User: The target is a gammaproteobacterial protein with a tyrosine-specific phosphatase domain: MPKPSSEWLKEDIHYLSSLGITKVVSLLEFREACELGLENEERELQHHGIEYQNFPIQDRGLPNLTLFAELVDALYEEIQRGHNLAIHCRAGIGRTGMLASCILIKDQYDPQTAIDMVSAARGVGIPDTQEQYELICNYGE

The starting design is an 88-residue minibinder: QYHYLHDDAETVRLFRAAVADVRARARRLGPLSPELRFQLQDVEDMFDAVQRGVRDRVSLSTRLLYFDNFLAVLERLEAALEAAARAP

A model of the two together, with the target as the first chain:
């Protein structure tokens, strides 16, 4: 998903809580979150009993593959236990598209099907760059 | 008509005008539903991606993706604004 609104942060987080979201994963870098007015996101989530995890990835960039694979595995297990996760970056396309697609690949979808499913759910094409697309296509190889 | 645009600056200018228009239409509706507020934010976020992609000179394929994505979210917001304006 795209980042929550800084202007409507409390309202957006209340809405996520009403949807049964139990954990938010932010892929923003710290300086990027500050520029977007989201420095209080973790505190506001805690007020709603929603877990917060930050895994910073450079915009239009790639993560460390070992750490990323560990994140995918951990999040997949949380989903299998019934947790409802919201994943965001800035626009919910590049970095979010990579992570969501790789979680689906962990659930045994082929890479192009995973990309198509995430694109359909987001309503626009994902991810941002050819390098991000290639990461998804090579995931688990 | 837009098929003949040859310059990213003109595209950004046209997209900026479209964003201003939908902001004004949303403001005239008063308080927005959460769904409509998310759609408006999505258009603004996609325009930000367009602006930053042009500024950063990202590849042609990425710029075309951003342009297509912006137009898709803009079209959906315009339809939602029209529907909201007709609701009692």
């Amino acid at each position: 998903m795209p980042k929550p609104s800084s202007e409507w942060l409390k309202e957006d987080i209340h809405y996520l809580s009403s949807l049964g979201i139990t954990k938010v994963v932010s892929l923003l870098e710290f300086r990027e979150a500050c520029e977007l007015g989201l420095e209080n996101e973790e505190r506001e989530l805690q007020h709603h009993g929603i877990e917060y995890q930050n895994f910073p990835i450079q915009d239009r960039g790639l993560p460390n593959l070992t750490l990323f694979a560990e994140l995918v595995d951990a999040l997949y297990e949380e989903i299998q236990r019934g947790h409802n996760l919201a994943i965001h970056c800035r626009a919910g396309i590049g970095r979010t598209g990579m992570l969501a697609s790789c979680i689906l690949i962990k659930d045994q979808y082929d890479p192009q099907t995973a990309i198509d499913m995430v694109s359909a759910a987001r309503g626009v094409g994902i991810p941002d760059t050819q390098e991000q697309y290639e990461l998804i296509c090579n995931y688990g190889e | 008509q837009y098929h003949y645009l040859h310059d990213d600056a003109e595209t950004v200018r046209l997209f900026r005008a479209a964003v201003a228009d939908v902001r004004a239409r949303a403001r005239r509706l008063g308080p927005l539903s959460p769904e409509l507020r998310f759609q408006l934010q999505d258009v603004e976020d996609m325009f930000d991606a367009v602006q930053r992609g042009v500024r950063d000179r990202v590849s042609l394929s990425t710029r075309l993706l951003y342009f297509d994505n912006f137009l898709a979210v803009l079209e959906r917001l315009e339809a939602a604004l029209e529907a909201a304006a007709r609701a009692p």

Where do they meet?

Reply: Binder helix 2 runs from the target's Trp8, Asp12 and Tyr15 across a largely basic surface that includes Lys3, Arg122, Arg90 and Arg60. Helix 3 lies along the target loop from Gly123 to Asp128. Every structure and binding outcome here is a prediction from a modeled interface, not a measurement.

User: Is His6Arg/Arg25Gln likely to gain or lose affinity?

Reply: Likely neither; predicted affinity holds. Binder position 6, in a loop, and position 25, in helix 1, have no stable target contact before or after. The start remains the working design.

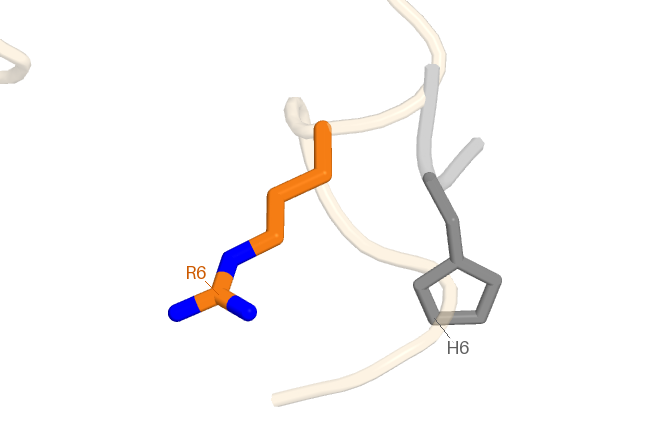
His6Arg, with the old side chain gray and the new orange; target residues, blue in other close-ups, are too distant to appear. Here and below, any dashes link polar atoms that lie close in one sampled model; the discussion ignores those that don't recur across predictions.

User: Give a verdict on Arg37Leu/Tyr66Ser: tighter, looser or the same?

Reply: Far looser, as modeled. Binder Arg37 rests against target Trp8 and forms a salt bridge with Asp12, while binder Tyr66 packs against and hydrogen-bonds to target Asp128. Leucine lacks the charge and serine the reach, which may be why this candidate cannot be reliably placed on the target.

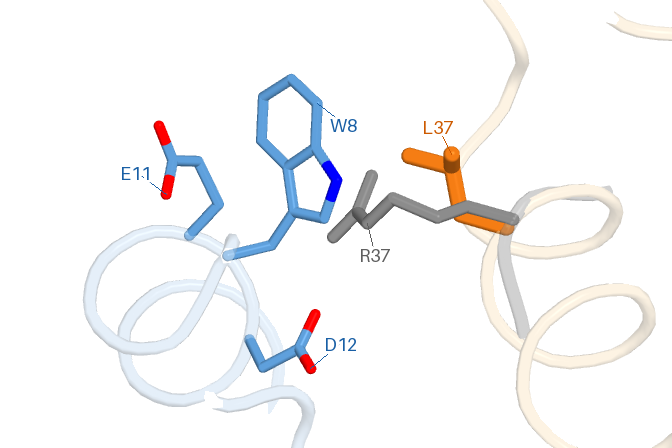
Arg37Leu, overlaid on the earlier pose, with target Trp8, Glu11 and Asp12.

User: Does Tyr66Gln/Arg76His give better affinity than the working design?

Reply: No, predicted affinity is much poorer. Helix 3 gives up its ring against target Asp128 and the long arginine that hydrogen-bonds to the backbone of target Gly123. No dependable pose emerges to show what the replacements do.

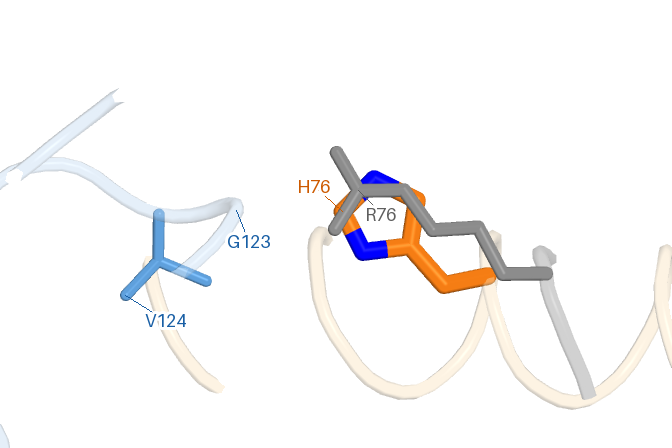
Arg76His beside target Gly123 and Val124.

User: What's the effect of Asp42Asn/Arg52Val on binding?

Reply: Strongly negative in the prediction. These helix 2 residues normally form salt bridges, Asp42 with target Arg122 and Arg52 with target Asp59. Neutral replacements can supply neither, and the binder's placement becomes uncertain.

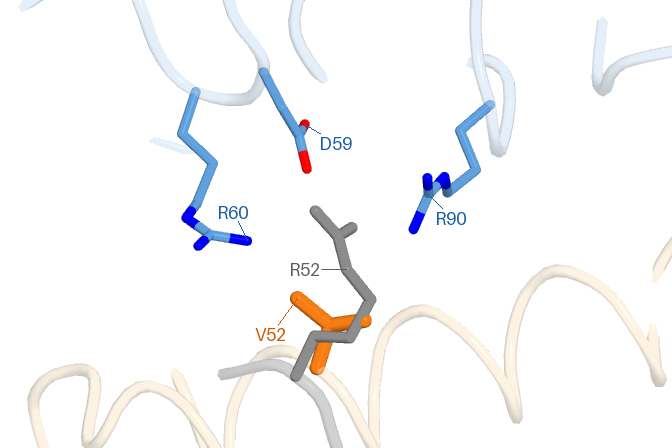
Arg52Val with target Asp59, Arg60 and Arg90.

User: Does Met46Ile/Ser59Ala sacrifice binding strength?

Reply: No, predicted strength improves, and this becomes the working design. In helix 2, Ile46 sits against target Ile93 as methionine did, while binder loop position 59 stays off the interface. The stiffer, branched side chain may fit that hydrophobic spot better, but either substitution could be responsible.

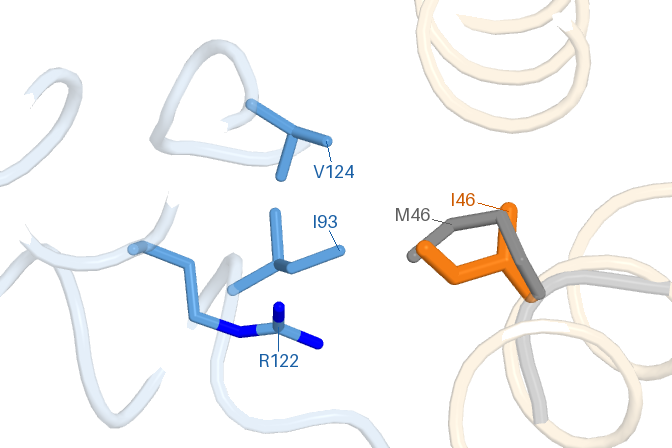
Met46Ile near target Ile93, Arg122 and Val124.

User: Is Ala17Pro/Gln41Thr likely to gain or lose affinity?

Reply: A gain is predicted, and both substitutions carry forward. Thr41 in helix 2 grazes target Lys3 and Ser5, as glutamine did, and now Trp8 too. Position 17 in helix 1 makes no lasting contact. Binder Leu32 newly meets target Trp8, and binder Arg37 gains packing and a backbone hydrogen bond with target Glu11, suggesting that this end settles more snugly.

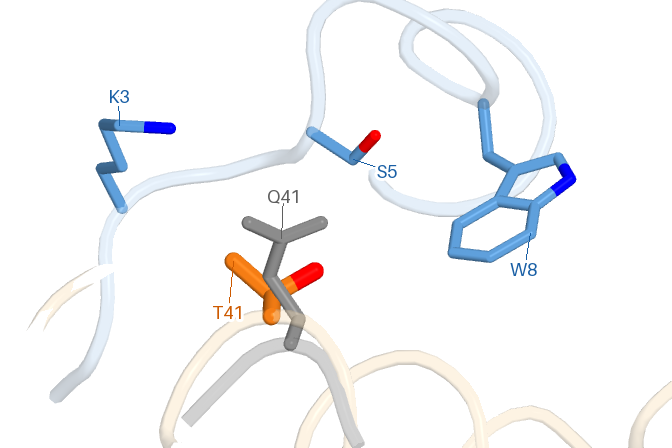
Gln41Thr with target Lys3, Ser5 and Trp8.

User: Tighter, looser or the same for Asp45Ser/Ala59Ser?

Reply: Looser, by prediction. Ser45 in helix 2 still touches target Ala91 but loses aspartate's packing and salt bridge with target Lys3. That is a plausible cause, although the reversion at binder position 59, off the interface, may contribute.

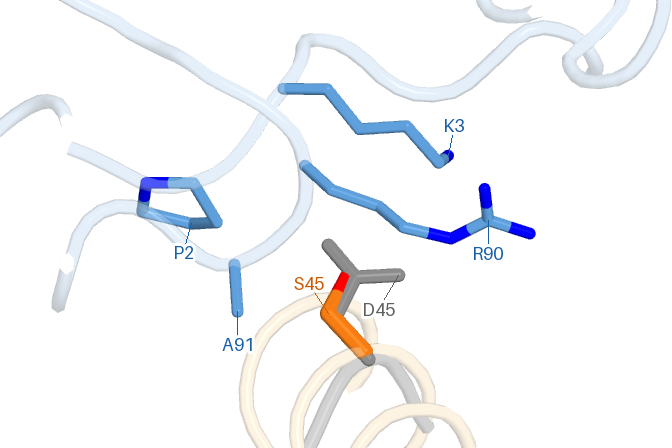
Asp45Ser among target Pro2, Lys3, Arg90 and Ala91.

User: Does Thr41Ala/Val54Arg improve on the working design's affinity?

Reply: No, expected affinity is far poorer. Alanine loses threonine's light contacts, and binder Leu32, Arg37 and Phe38 lose packing against target Trp8, Glu11 and Pro2, respectively. Thr41 may help seat this region, though Arg54, also in helix 2, could matter without touching the target.

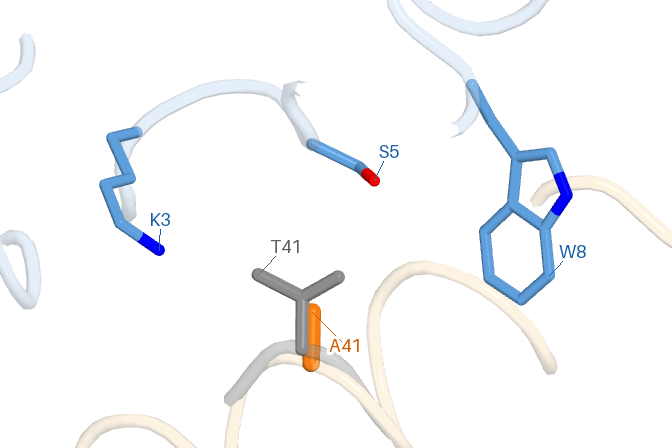
Thr41Ala with target Lys3, Ser5 and Trp8.

User: What's the effect of Leu40Phe/Asn69Phe?

Reply: Negative, as computed. Either residue at binder position 40 lies against target Trp8. In helix 3, Phe69 touches target Ile93, Val124 and Gly125 but gives up asparagine's hydrogen bond to the Gly125 backbone. Binder Leu65 also loses its packing, so the added bulk seems a poor trade.

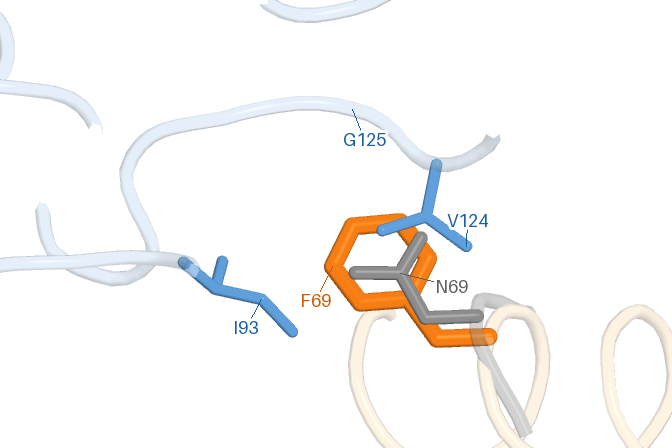
Asn69Phe with target Ile93, Val124 and Gly125.

User: Does Phe38Glu/Asp56Trp sacrifice strength?

Reply: Yes, predicted strength falls sharply, and no reliable pose remains. Binder Phe38 nestles against target Pro2, Asp12 and Tyr15, so glutamate would put an acid beside an acid. Tryptophan at binder position 56 cannot keep the salt bridge to target Arg60.

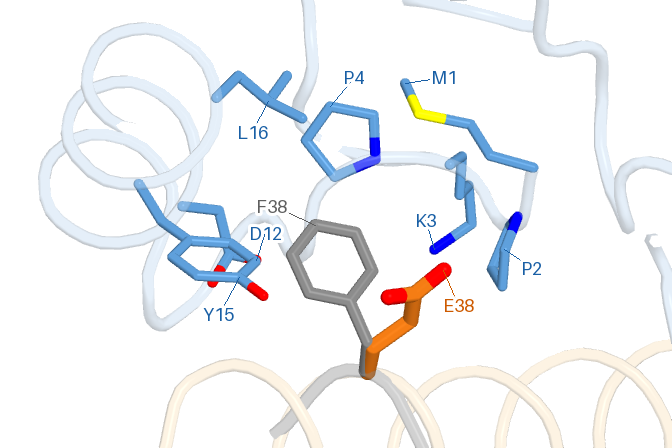
Phe38Glu, overlaid on the earlier pose, near target Pro2, Asp12 and Tyr15.

User: Should Asp48Glu/Thr62Leu gain or lose affinity?

Reply: A large loss is predicted. Glu48 in helix 2 only brushes target Arg90, where aspartate makes a salt bridge, so charge alone seems insufficient. In helix 3, Leu62 swaps a hydrogen bond to the backbone of target Asp128 for packing, and binder Tyr66 loses its own hydrogen bond to that residue.

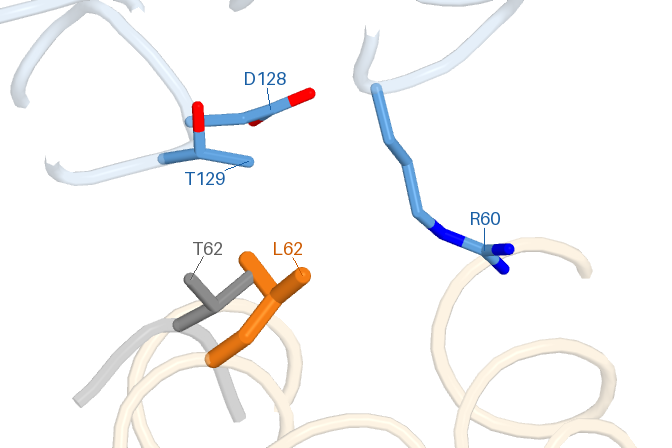
Thr62Leu with target Arg60, Asp128 and Thr129.

User: What's the verdict on Arg52Lys/Arg76Val?

Reply: Much looser in the model. Binder Lys52 loses the salt bridge to target Asp59 and the packing against target Arg90, yet stays near the latter's positive charge. Binder Val76, short and nonpolar, no longer reaches target Gly123.

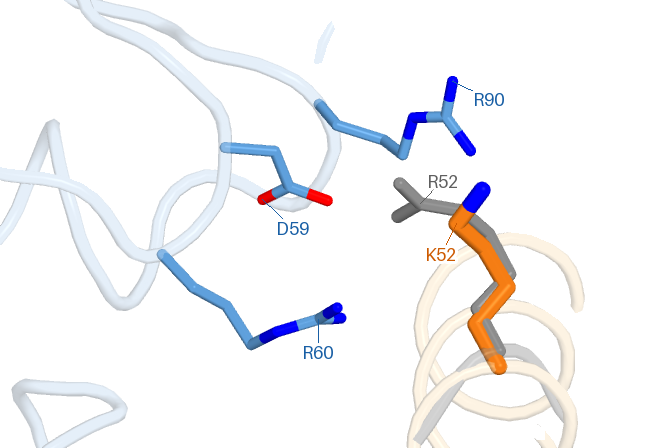
Arg52Lys with target Asp59, Arg60 and Arg90.

User: Does Pro34Ile/Asp42Trp give better affinity?

Reply: No, computed affinity is far poorer. Ile34 in helix 2 keeps proline's contact with target Tyr15. Trp42 spreads over target Pro2, Arg122 and Val124 and hydrogen-bonds to the Ala91 backbone, but forfeits the salt bridge. Binder Leu32, Glu35 and Arg37 also lose contacts, perhaps because the helix shifts.

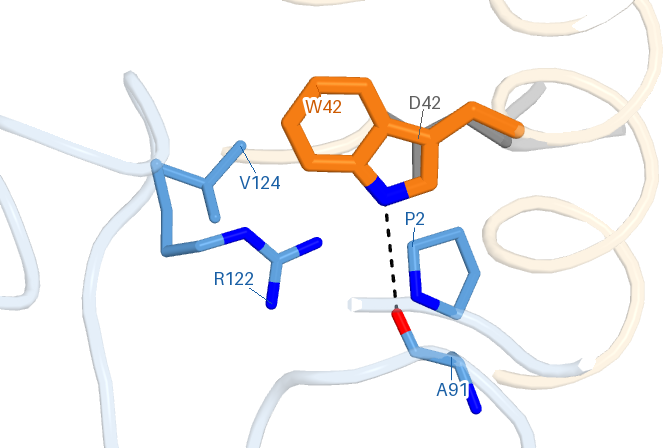
Asp42Trp among target Pro2, Ala91, Arg122 and Val124.

User: How does Asp42Ser/Ala72Gly affect binding?

Reply: The predicted effect is strongly negative. Binder Ser42 hydrogen-bonds to target Arg122, probably a weak substitute for a charge pair, and loses target Pro2. Gly72 drops a faint contact with target Val124 and may destabilize helix 3.

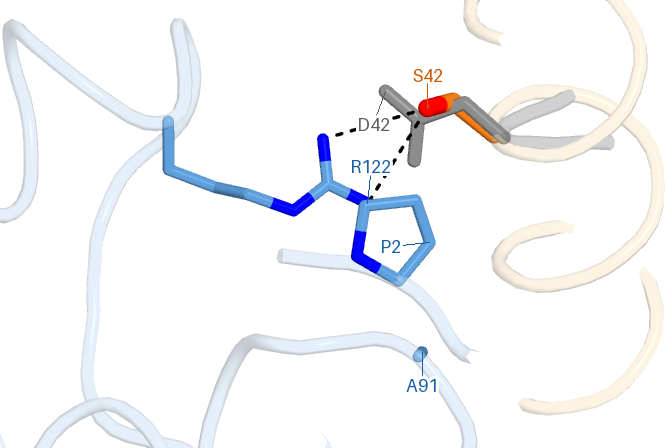
Asp42Ser with target Pro2, Ala91 and Arg122.

User: Does Arg27Gly/Asp42Lys cost binding strength?

Reply: Yes, the predicted cost is large, with no trustworthy pose. Binder Lys42 would face target Arg122 with a like charge, turning attraction into repulsion. Binder Arg27 has no stable target contact, but glycine there could weaken helix 1.

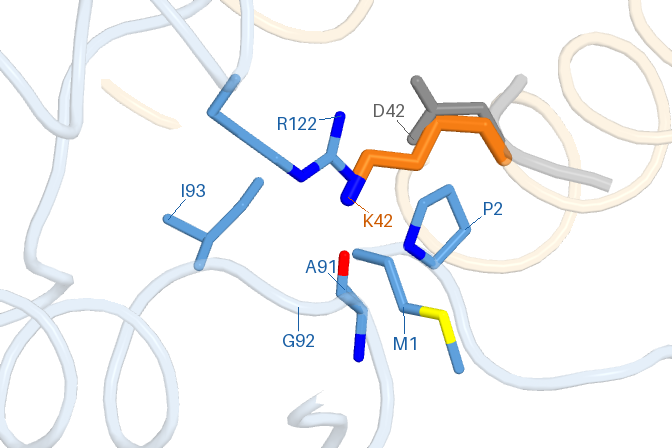
Asp42Lys, overlaid on the earlier pose, near target Pro2, Ala91, Ile93 and Arg122.

User: Is Arg27Phe/Arg52Gln likely to gain or lose affinity?

Reply: It is expected to lose a great deal. Binder Gln52 hydrogen-bonds to target Arg90 but lacks the salt bridge to target Asp59, and binder Phe38 and Tyr66 also lose interactions. New helix 1 contacts, Phe27 with target Trp8 and Arg23 with target Glu7, apparently cannot compensate.

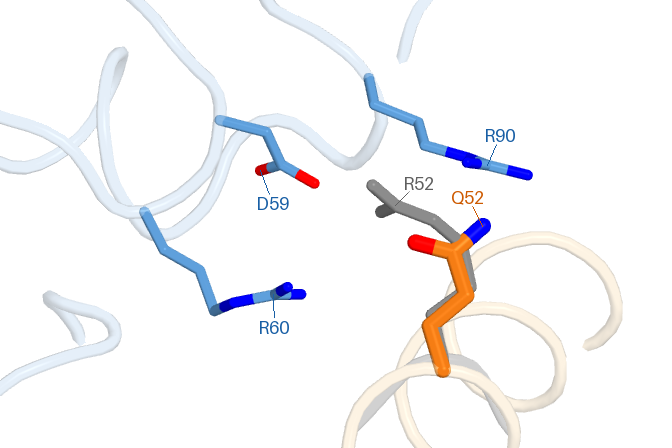
Arg52Gln with target Asp59, Arg60 and Arg90.

User: Is Gln51Glu/Leu60Glu tighter, looser or the same?

Reply: Tighter, as predicted, and both substitutions join the working design. Binder positions 51 in helix 2 and 60 in helix 3 have no persistent target partner before or after, so contacts don't explain it. Extra negative charge might suit the basic site at longer range.

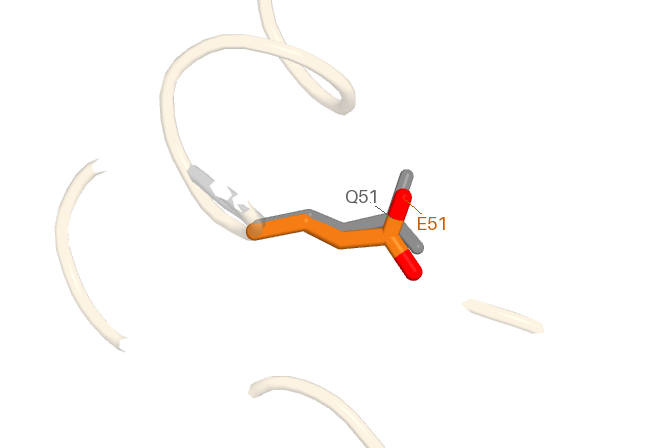
Gln51Glu, with no target residue near enough to draw.

User: Does Asp56Asn/Val58Ala beat the working design's affinity?

Reply: No, modeled affinity is much poorer. Binder Asp56 and the nearby loop residue Val58 hold target Arg60 by a salt bridge and packing, respectively. The neutral asparagine and smaller alanine only skim it.

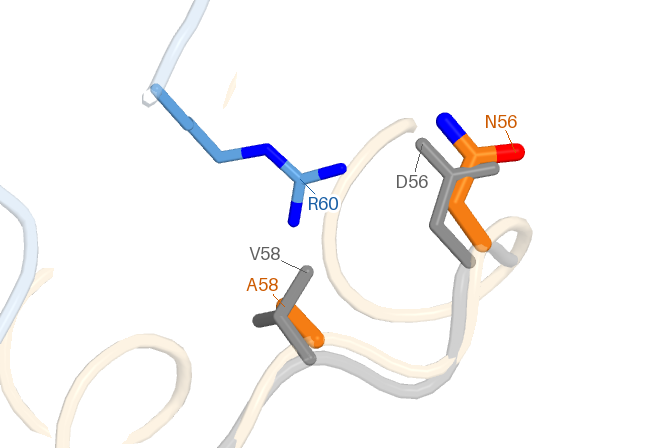
Asp56Asn/Val58Ala beside target Arg60.

User: What's the effect of Phe38Tyr/Asp42Gly?

Reply: Strongly negative, by prediction. Binder Tyr38 keeps target Asp12 and Tyr15 but loses Pro2, while binder Gly42 loses both target Pro2 and Arg122. The missing salt bridge fits the other results at position 42, though tyrosine's share is unknown.

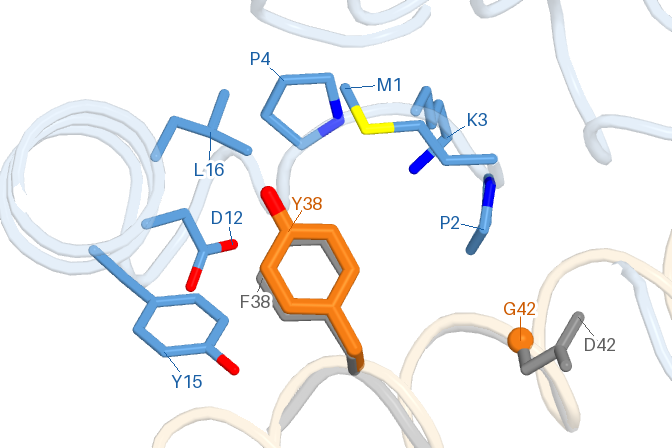
Phe38Tyr/Asp42Gly near target Pro2, Lys3, Asp12 and Tyr15.

User: Which design is best overall?

Reply: The one carrying Ala17Pro/Gln41Thr/Met46Ile/Gln51Glu/Ser59Ala/Leu60Glu. It is predicted to bind far better than the start, with a confidently modeled interface. Its sequence is: QYHYLHDDAETVRLFRPAVADVRARARRLGPLSPELRFQLTDVEDIFDAVERGVRDRVAESTRLLYFDNFLAVLERLEAALEAAARAP

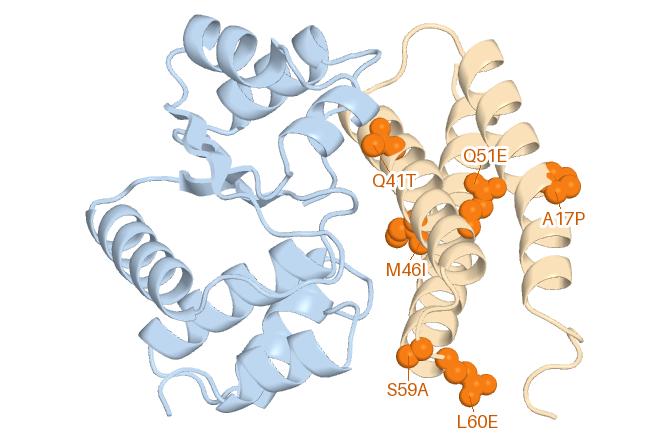
The final complex, with the target pale blue, the binder pale orange and side chains that differ from the start as orange spheres.

User: What does this target want from a binder?

Reply: The predictions favor an acidic helix 2, with aspartates at 42, 45, 48 and 56 facing target Arg122, Lys3, Arg90 and Arg60, respectively. Binder arginines at 37 and 52 answer target Asp12 and Asp59. For packing, they favor binder Phe38 against target Pro2 and Tyr15, Leu32 and Leu40 against target Trp8, Ile46 against target Ile93, and Val58 against target Arg60. Helix 3 does best with hydrogen-bonding side chains, Thr62, Tyr66, Asn69 and Arg76, along the target's Gly123 to Asp128 loop.

They disfavor neutralizing or reversing the paired charges and trading hydrogen bonds for hydrophobic bulk. Even charge-preserving swaps at binder positions 48 and 52 lose their salt bridges. Since substitutions come in pairs, individual roles remain inferences, but the predicted gains all preserve this polar network while adjusting packing or residues outside it.